# Designing a three-helix minibinder against an IPT/TIG domain: what each edit does at the interface

The target is an IPT/TIG domain-containing protein from *Gloeobacter kilaueensis*. IPT/TIG domains have an immunoglobulin-like fold built from β-strands. Everything below, the structures as well as the binding outcomes, comes from computation and not from experiments at the bench.

Target sequence: MTMAVTGVAAIITSGNAFAYSVTSCTPPPPEIPLNPGATITVAGSGLSQTAQVVFNAPFPVGGGLAPFQIVNDSKLIITVPQLSGGAYRIFLSNNKPFGQGYATAQCEGYYQVASPPPGP

Starting binder, 86 residues: SSSSSSSWIEEAKEELNFLAIIGKKAVEEEDEEDIKGILNELKSLLKELKKADGDNEKIKKKLIKAYKKLWNLLEKALKKIKKKKQ

Predicted complex (target, then binder):
């Protein structure tokens, strides 16, 4: 019997206080979809290492990169990008350390992003 | 839960999609080191896909196919970048 434990959120067991993590995202997922340009404030640790923010959709919607501003090591501001309407998980990651996998963190829950209106 | 296969499927889908998004960025930036790193993450994902036992062989095959497509795209990009250096 093989225990098939595959962890995308692999246990990041760092013995130091500078682990890459998210403690909260504000607002938490709202009941109504967010429009592109809305902001989400991330509180956490190690956030000055952030190399990308990804809105990651369940297959097949896809997702994409979001603009972000590092305020300091504990605070980061995400701008909701223009994406196909749908539910997205928000992942943050650093650059890959030498020979190690990407360290990732995430906002809790799924954020709904509004469909862009039909073109003119 | 009663189904042992559903959690690895969700995690694999998320990881593959995540790697596709950051892979596209790495290719556009011609960042050889990031492409190599993403290829290493893809290797780990394939190992986990092959270990996964379960009733969802059709979904497993779909995920392996998507994995191969991304792998080939990244390998082609890496070769192209290396040729520019020559």
């Amino acid at each position: 019997m093989t225990m098939a434990v595959t962890g995308v959120a692999a246990i990041i067991t760092s013995g130091n206080a500078f682990a890459y993590s998210v403690t909260s995202c504000t607002p938490p997922p709202p009941e109504i979809p967010l429009n592109p340009g809305a902001t989400i404030t991330v509180a956490g640790s190690g956030l000055s290492q952030t190399a990308q923010v990804v809105f990651n959709a369940p297959f097949p919607v896809g997702g994409g990169l979001a603009p972000f501003q590092i305020v300091n090591d504990s605070k980061l501001i995400i701008t909701v990008p223009q994406l196909s309407g749908g539910a997205y998980r928000i992942f943050l990651s650093n650059n890959k350390p030498f020979g190690q996998g990407y360290a990732t963190a995430q906002c809790e829950g799924y954020y709904q992003v509004a469909s862009p209106p039909p073109g003119p | 839960s009663s189904s042992s296969s559903s959690s690895w499927i969700e995690e694999a889908k998320e990881e593959l999609n995540f790697l596709a998004i950051i892979g596209k960025k790495a290719v556009e930036e011609e960042d050889e080191e990031d492409i190599k790193g993403i290829l290493n993450e893809l290797k780990s994902l394939l190992k986990e896909l092959k270990k996964a036992d379960g009733d969802n062989e059709k979904i497993k095959k779909k995920l392996i196919k998507a994995y191969k497509k991304l792998w080939n795209l990244l390998e082609k990009a890496l070769k192209k970048i290396k040729k520019k250096k020559q």

The starting design is a helical minibinder that sits mainly on its helix 1. In the middle of that helix, binder E14 forms a salt bridge with target R89 and lies against target F91, while its backbone hydrogen-bonds to N56. One turn further on, F18 rests on target V54, F91 and T104, and I21 sits over V54, G63, G64 and L65. N17 hydrogen-bonds to N56 and to the backbone of G62. Toward the end of the helix, I22 touches Q52 and Y102, and K25 hydrogen-bonds to Q52 and lies on L65. Helix 2 adds less: D34 hydrogen-bonds to target Y102, and I38 rests on it.

Each variant below is compared with the reference, meaning the best-predicted design so far.

## 1. E14M

The edit swaps the charged E14, mid-helix 1, for M. The variant is predicted to be beneficial and becomes the reference. The salt bridge with target R89 goes, but M14 keeps the backbone hydrogen bond to N56 and now lies against N56, A57, P58, R89 and F91. A likely reason is that a long nonpolar side chain suits A57, P58 and F91 better than a charge does. The pose also shifts: helix 2 gives up Y102, while E41 reaches F98 and L45 reaches G7.

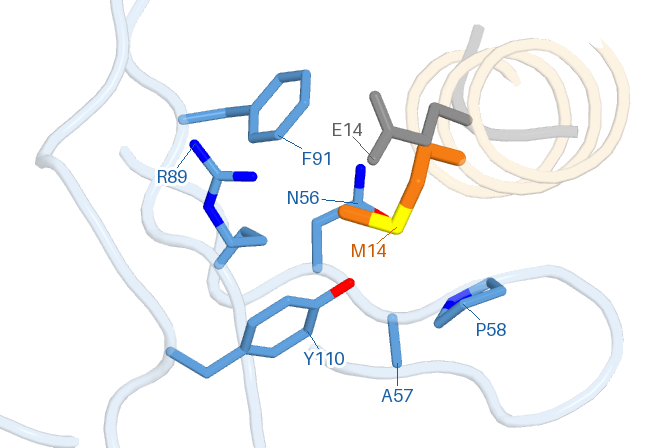
Close-up of E14M with target residues N56, A57, P58, R89, F91 and Y110; the old side chain is gray, the new one orange and the target's residues blue. Here and below, any dashes link polar atoms that lie close in one sampled model; the text counts only contacts that most of the models share.

## 2. F18S, L45V, E48D

One edit falls on helix 1 and two on helix 2. By the model, this variant is far less likely to bind, so the reference stays. In the reference, F18 sits against target V54, F91 and T104, L45 touches G7, and E48 touches M3. With the edits, the model finds no placement it trusts, so there are no new contacts to compare. The small, polar S18 probably cannot fill the place of an aromatic ring, though the three edits are not separated here.

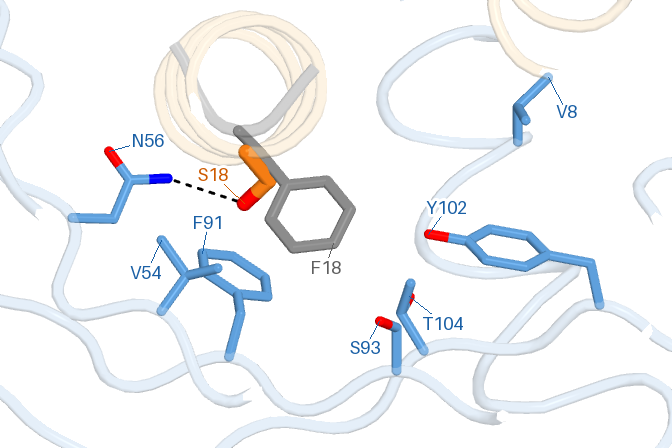
Close-up of F18S with target residues V8, V54, N56, F91, S93, Y102 and T104.

## 3. F18Y

Here F18 changes alone, to the closely related Y. The prediction is neutral, and the reference is kept. Y18 still rests on target V54 and F91 and gains hydrogen bonds to S93 and Y102, but it loses T104 and the backbone hydrogen bond to N56. Nearby, N17 trades its bonds to N56 and the G62 backbone for one to the P58 backbone. The gains and losses plausibly cancel: the ring is preserved, and the added hydroxyl brings no net advantage.

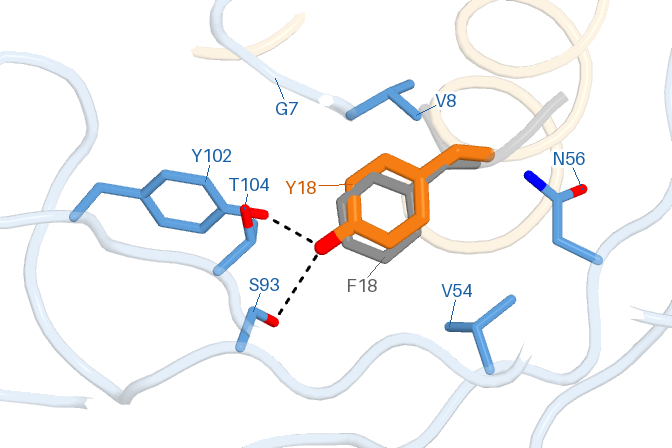
Close-up of F18Y with target residues G7, V8, V54, N56, S93, Y102 and T104.

## 4. K13M, E15N, N17Y, S44T

Three of these edits crowd into helix 1, and S44T lies on helix 2, away from any steady target contact. The variant comes out far behind in the prediction and is not carried forward. In the reference, K13 lies on target P58 and F59, E15 on V8, and N17 hydrogen-bonds to N56 and to the backbone of A57 and G62. None of this can be traced in the variant, whose pose is unreliable. The much larger Y17 may not fit where N17 sat, but the blame cannot be assigned to one edit.

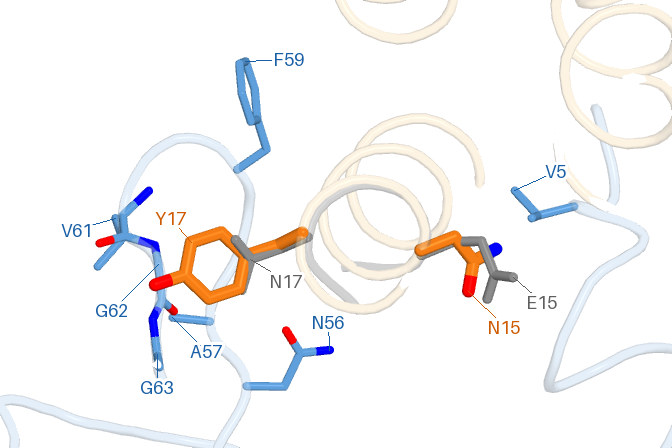
Close-up of N17Y and E15N, the variant laid onto the earlier design's pose, with target residues V5, N56, A57, F59, V61, G62 and G63.

## 5. S2N, S3L, W8Q

These edits sit at the start of the binder, in the leading loop and the first turn of helix 1. The predicted effect is nil, and the reference does not change. Positions 2 and 3 have no lasting contact with the target before or after. W8 lies on target T2 and M3, and Q8 gives that up. The pose shifts, N17 loses its bonds to N56 and G62, and L63 on helix 3 comes to rest on F59. W8's contact with the target's first residues seems to be worth little.

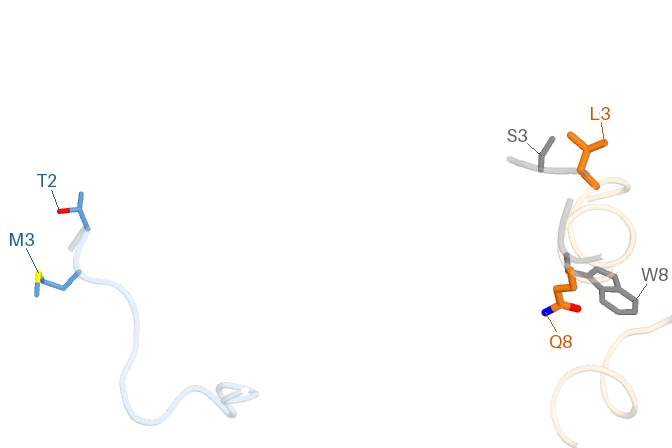
Close-up of W8Q and S3L with target residues T2 and M3.

## 6. A52I

A52 lies in a loop of the binder, where it only grazes target M3. Changing it to I is predicted to be neutral, and the reference stands. I52 reaches target A4, as a larger nonpolar side chain might. Elsewhere, N17 loses its contact with G62 and L45 its contact with G7, which may offset the gain.

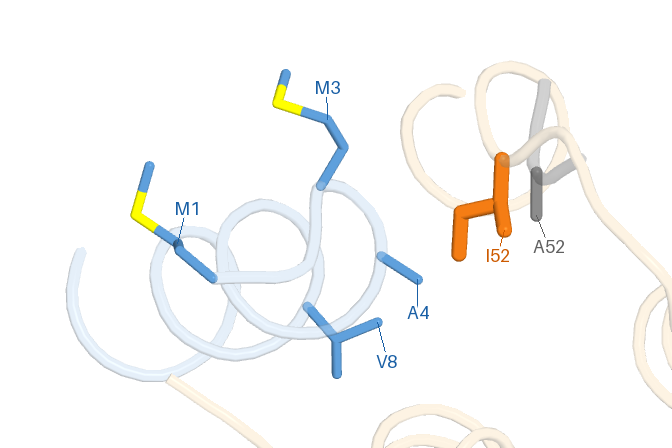
Close-up of A52I with target residues M1, M3, A4 and V8.

## 7. L19V

This edit trims L19, on helix 1, to the smaller V. It is expected to hurt badly, and the variant is dropped. L19 has only a slight contact with target F98, and V19 has none. The pose moves, N17 no longer bonds to N56, I21 leaves G64, and L45 leaves G7. So small a direct contact does not account for so large a predicted loss, and the cause stays open.

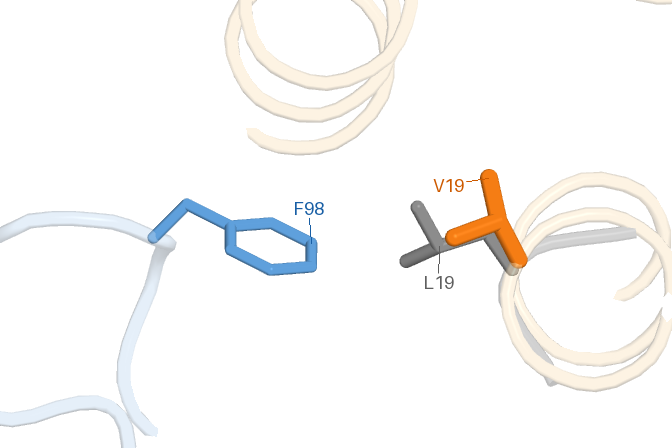
Close-up of L19V with target residue F98.

## 8. E11Q

E11, early in helix 1, changes to Q, which removes a negative charge and keeps the size. The variant is a poorer predicted binder, so the reference remains. E11 brushes target V5, and Q11 brushes V5 and A9. The one loss elsewhere is L45's contact with G7. These small changes do not explain the result.

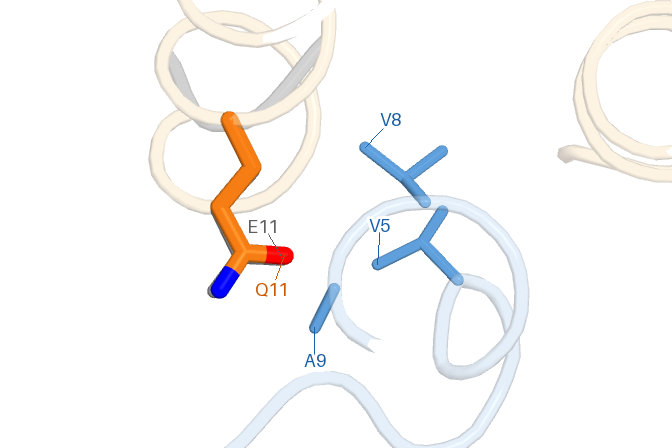
Close-up of E11Q with target residues V5, V8 and A9.

## 9. E15D, F18V, I21F

All three edits lie on the face of helix 1 that meets the target. Together they are predicted to be strongly deleterious, and the reference is unchanged. It has E15 on target V8, F18 on V54, F91 and T104, and I21 on V54, G63, G64 and L65. The variant has no pose firm enough to read. Changing the sizes of both nonpolar side chains, one smaller and one larger, may spoil the fit around V54, although the edits are not tested apart.

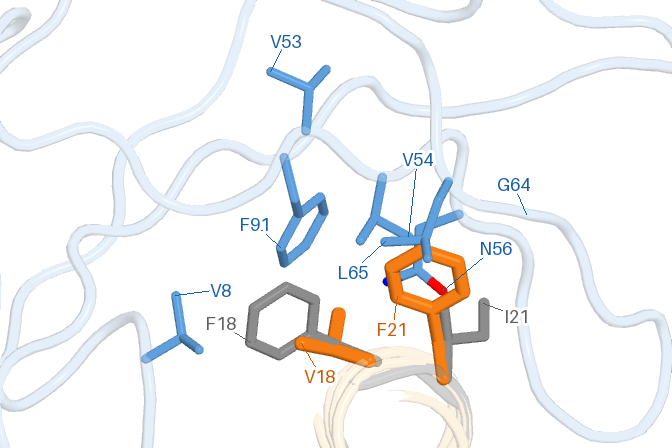
Close-up of I21F and F18V, the variant laid onto the earlier design's pose, with target residues V8, V53, V54, N56, G64, L65 and F91.

## 10. L16K

A single edit puts a positive charge at L16 on helix 1. The model rates this variant much less likely to bind, and it goes no further. L16 lies against target F59, and with K16 the predicted complex loses its definition. The likely reason is that a charged side chain is a poor replacement for a nonpolar one beside an aromatic ring.

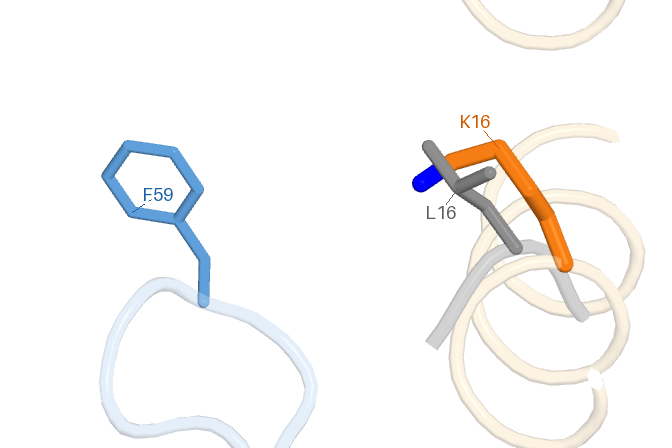
Close-up of L16K with target residue F59.

## 11. F18M, K25M, E48D

Two helix 1 positions become M, and E48 on helix 2 is shortened to D. The variant is a far poorer predicted binder, and the reference holds. There, F18 covers target V54, F91 and T104, K25 hydrogen-bonds to Q52 and lies on L65, and E48 touches M3. No dependable arrangement replaces these contacts. M25 cannot make a side-chain hydrogen bond like K25's, and M18 is not aromatic; either could matter, and the variant does not say which.

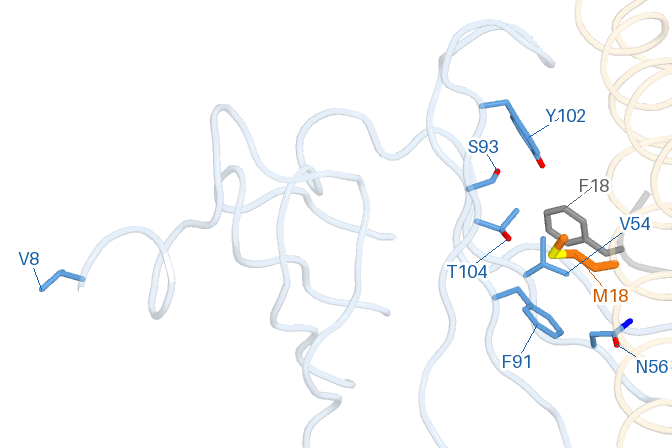
Close-up of F18M with target residues V8, V54, N56, F91, S93, Y102 and T104.

## 12. M14Q

Position 14 comes up again, now changing from M to the polar Q. The variant falls behind in the prediction, and M14 stays. Q14 keeps the backbone hydrogen bond to target N56 and gains a hydrogen bond to Y110, but it no longer lies against N56, A57, P58, R89 and F91. The new bond probably does not repay the lost nonpolar contact. L63 gains F59, while N17 loses A57 and L45 loses G7.

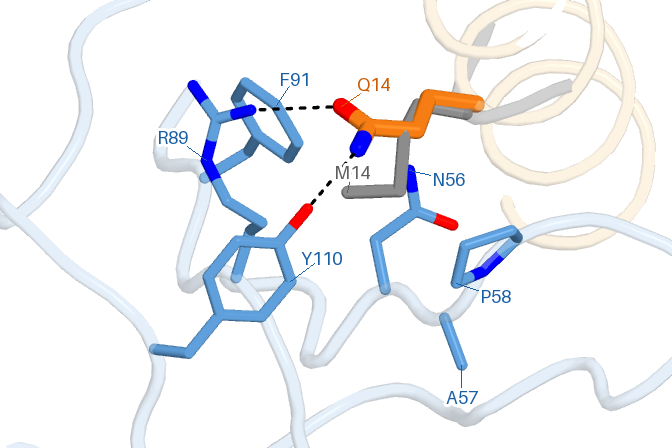
Close-up of M14Q with target residues N56, A57, P58, R89, F91 and Y110.

## 13. W8Q, E11Q, E15D, D34V

Three edits line the first half of helix 1, and D34V sits on helix 2. The model sees no real difference from the reference, which stays in place. Q8 leaves target T2 and M3, Q11 grazes T6 and A9, and the shorter D15 moves from V8 to G7. V34, now nonpolar, lies against P97, and L63 finds F59. In exchange, N17 loses its bonds to N56 and the G62 backbone. The balance looks even, but single contributions cannot be read from it.

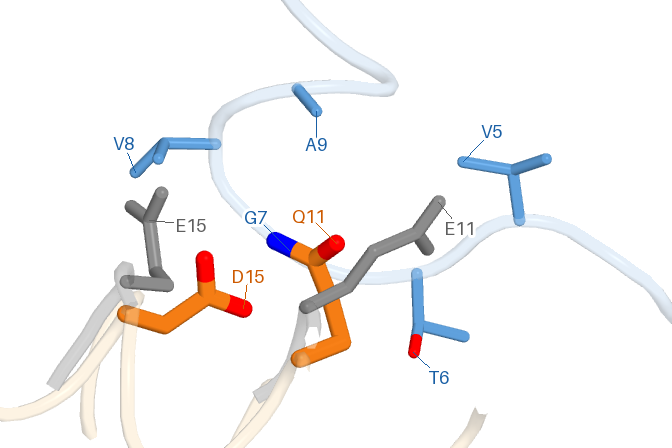
Close-up of E15D and E11Q with target residues V5, T6, G7, V8 and A9.

## 14. K25W

K25, near the end of helix 1, becomes the bulky aromatic W. The edit is expected to hurt severely, and the reference keeps K25. That lysine hydrogen-bonds to target Q52 and lies on L65. With W25 the model cannot place the binder with any assurance. Size is a plausible cause, since W is much bulkier and also lacks lysine's charge.

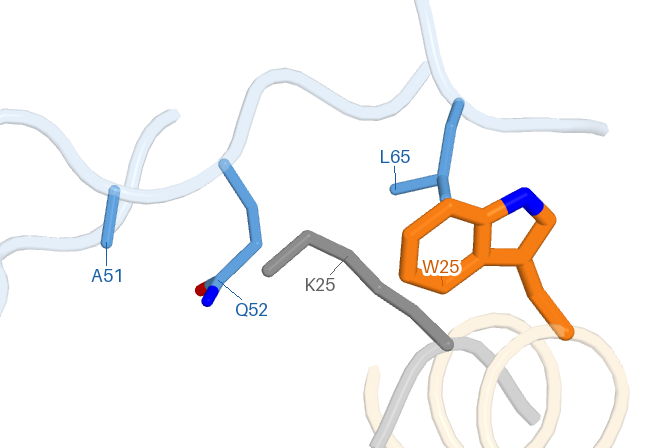
Close-up of K25W with target residues A51, Q52 and L65.

## 15. S2N, S3L, E15D, L19Y

Two edits lie in the leading loop and two on helix 1. This variant comes out ahead in the prediction and becomes the new reference, with all four edits carried forward. The contacts do not show why. N2 and L3 have no steady contact, D15 gives up target V8, Y19 still only skims F98, and L45 loses G7. The gain belongs to the set, not to any one member.

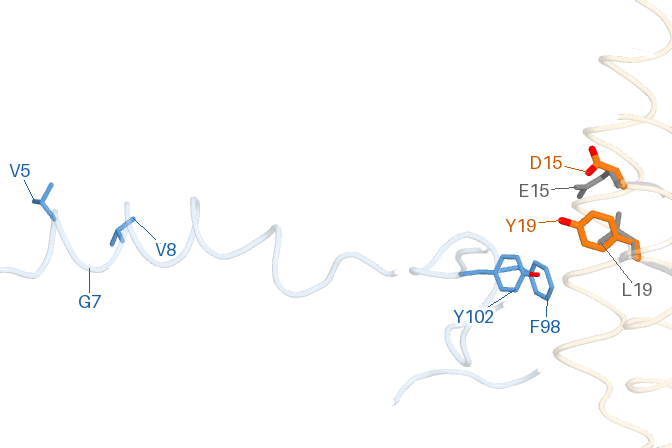
Close-up of E15D and L19Y with target residues V5, G7, V8, F98 and Y102.

## 16. W8Q, N17T, K62I

The edits fall at the start of helix 1, in its middle, and on helix 3. The variant is a better predicted binder, and it takes over as the reference with all three edits. Position 8 has no steady target contact either way. T17 hydrogen-bonds to target N56 and to the A57 backbone and stays against F59 and G62; the reference's N17 bonded to the backbone of A57 and P58. I62 now lies on F59, where K62 touched nothing. F18 loses its backbone bond to N56. Nonpolar contact with F59 probably helps, but the edits are not separated.

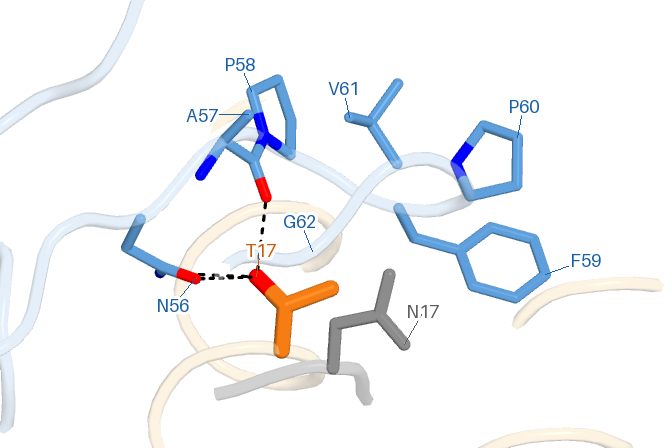
Close-up of N17T with target residues N56, A57, P58, F59, P60, V61 and G62.

## 17. M14A, T17N, F18I, D34E

Three edits hit the center of helix 1, and D34E lengthens an acidic side chain on helix 2. The variant is predicted to be far worse, so the reference stands. There, M14 covers target N56, A57, P58, R89, F91 and Y110, T17 bonds to N56 and the A57 backbone, and F18 lies on V8, V54 and F91. The model offers no reliable pose for the variant. The short A14 would likely give up much of M14's contact, but the other edits may share the cause.

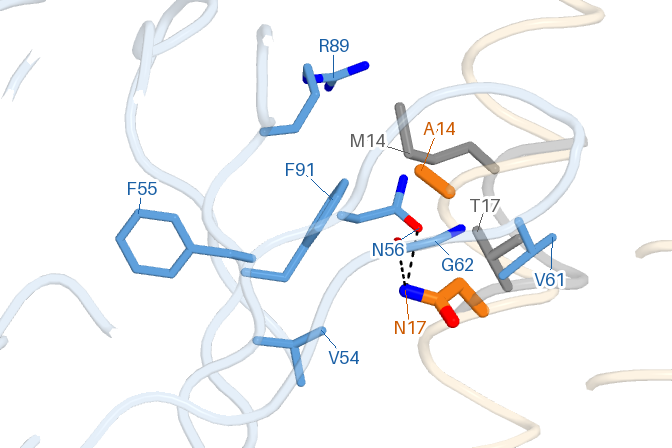
Close-up of M14A and T17N with target residues V54, F55, N56, V61, G62, R89 and F91.

## The final design

The best design is the variant from section 16, which is predicted to bind far better than the start. It carries S2N, S3L, W8Q, E14M, E15D, N17T, L19Y and K62I.

Final binder sequence: SNLSSSSQIEEAKMDLTFYAIIGKKAVEEEDEEDIKGILNELKSLLKELKKADGDNEKIKKILIKAYKKLWNLLEKALKKIKKKKQ

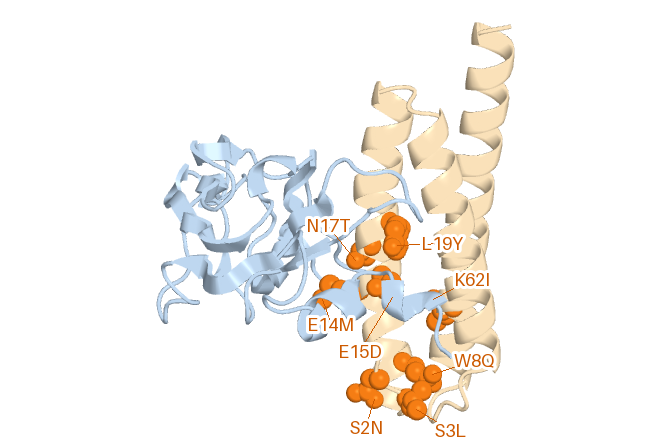
The whole final complex, with the target pale blue, the binder pale orange and the side chains that differ from the start shown as orange spheres.

## What this target wants from a binder

The predictions favor a helix 1 that is nonpolar at its center and polar at chosen points. Position 14 wants a long nonpolar side chain against target A57, P58 and F91: M is predicted to beat both E and Q. Position 16 wants to stay nonpolar beside F59, and K there is costly. Position 18 favors an aromatic ring over V54 and F91. F and Y come out level, while S, V, M and I appear only in variants that fail alongside other edits.

Position 17 suits a modest polar side chain that can hydrogen-bond around N56 and A57. Both N and T serve, with T arriving in a favorable set. Position 25 favors K, which reaches Q52 and L65, and W should be avoided. I21 is best left alone for now, since its only replacement, F, came in a failing set. At position 19, V is predicted to be poor, and Y belongs to a set that gains. On helix 3, I62 adds nonpolar contact with F59, again without proof that it drives the gain.

Positions 2, 3 and 8 appear tolerant. E11Q looks unfavorable alone but neutral in company, and E15D appears in sets with every kind of outcome, so neither supports a firm rule. Above all, the predictions advise against putting charge or bulk where helix 1 already fits closely.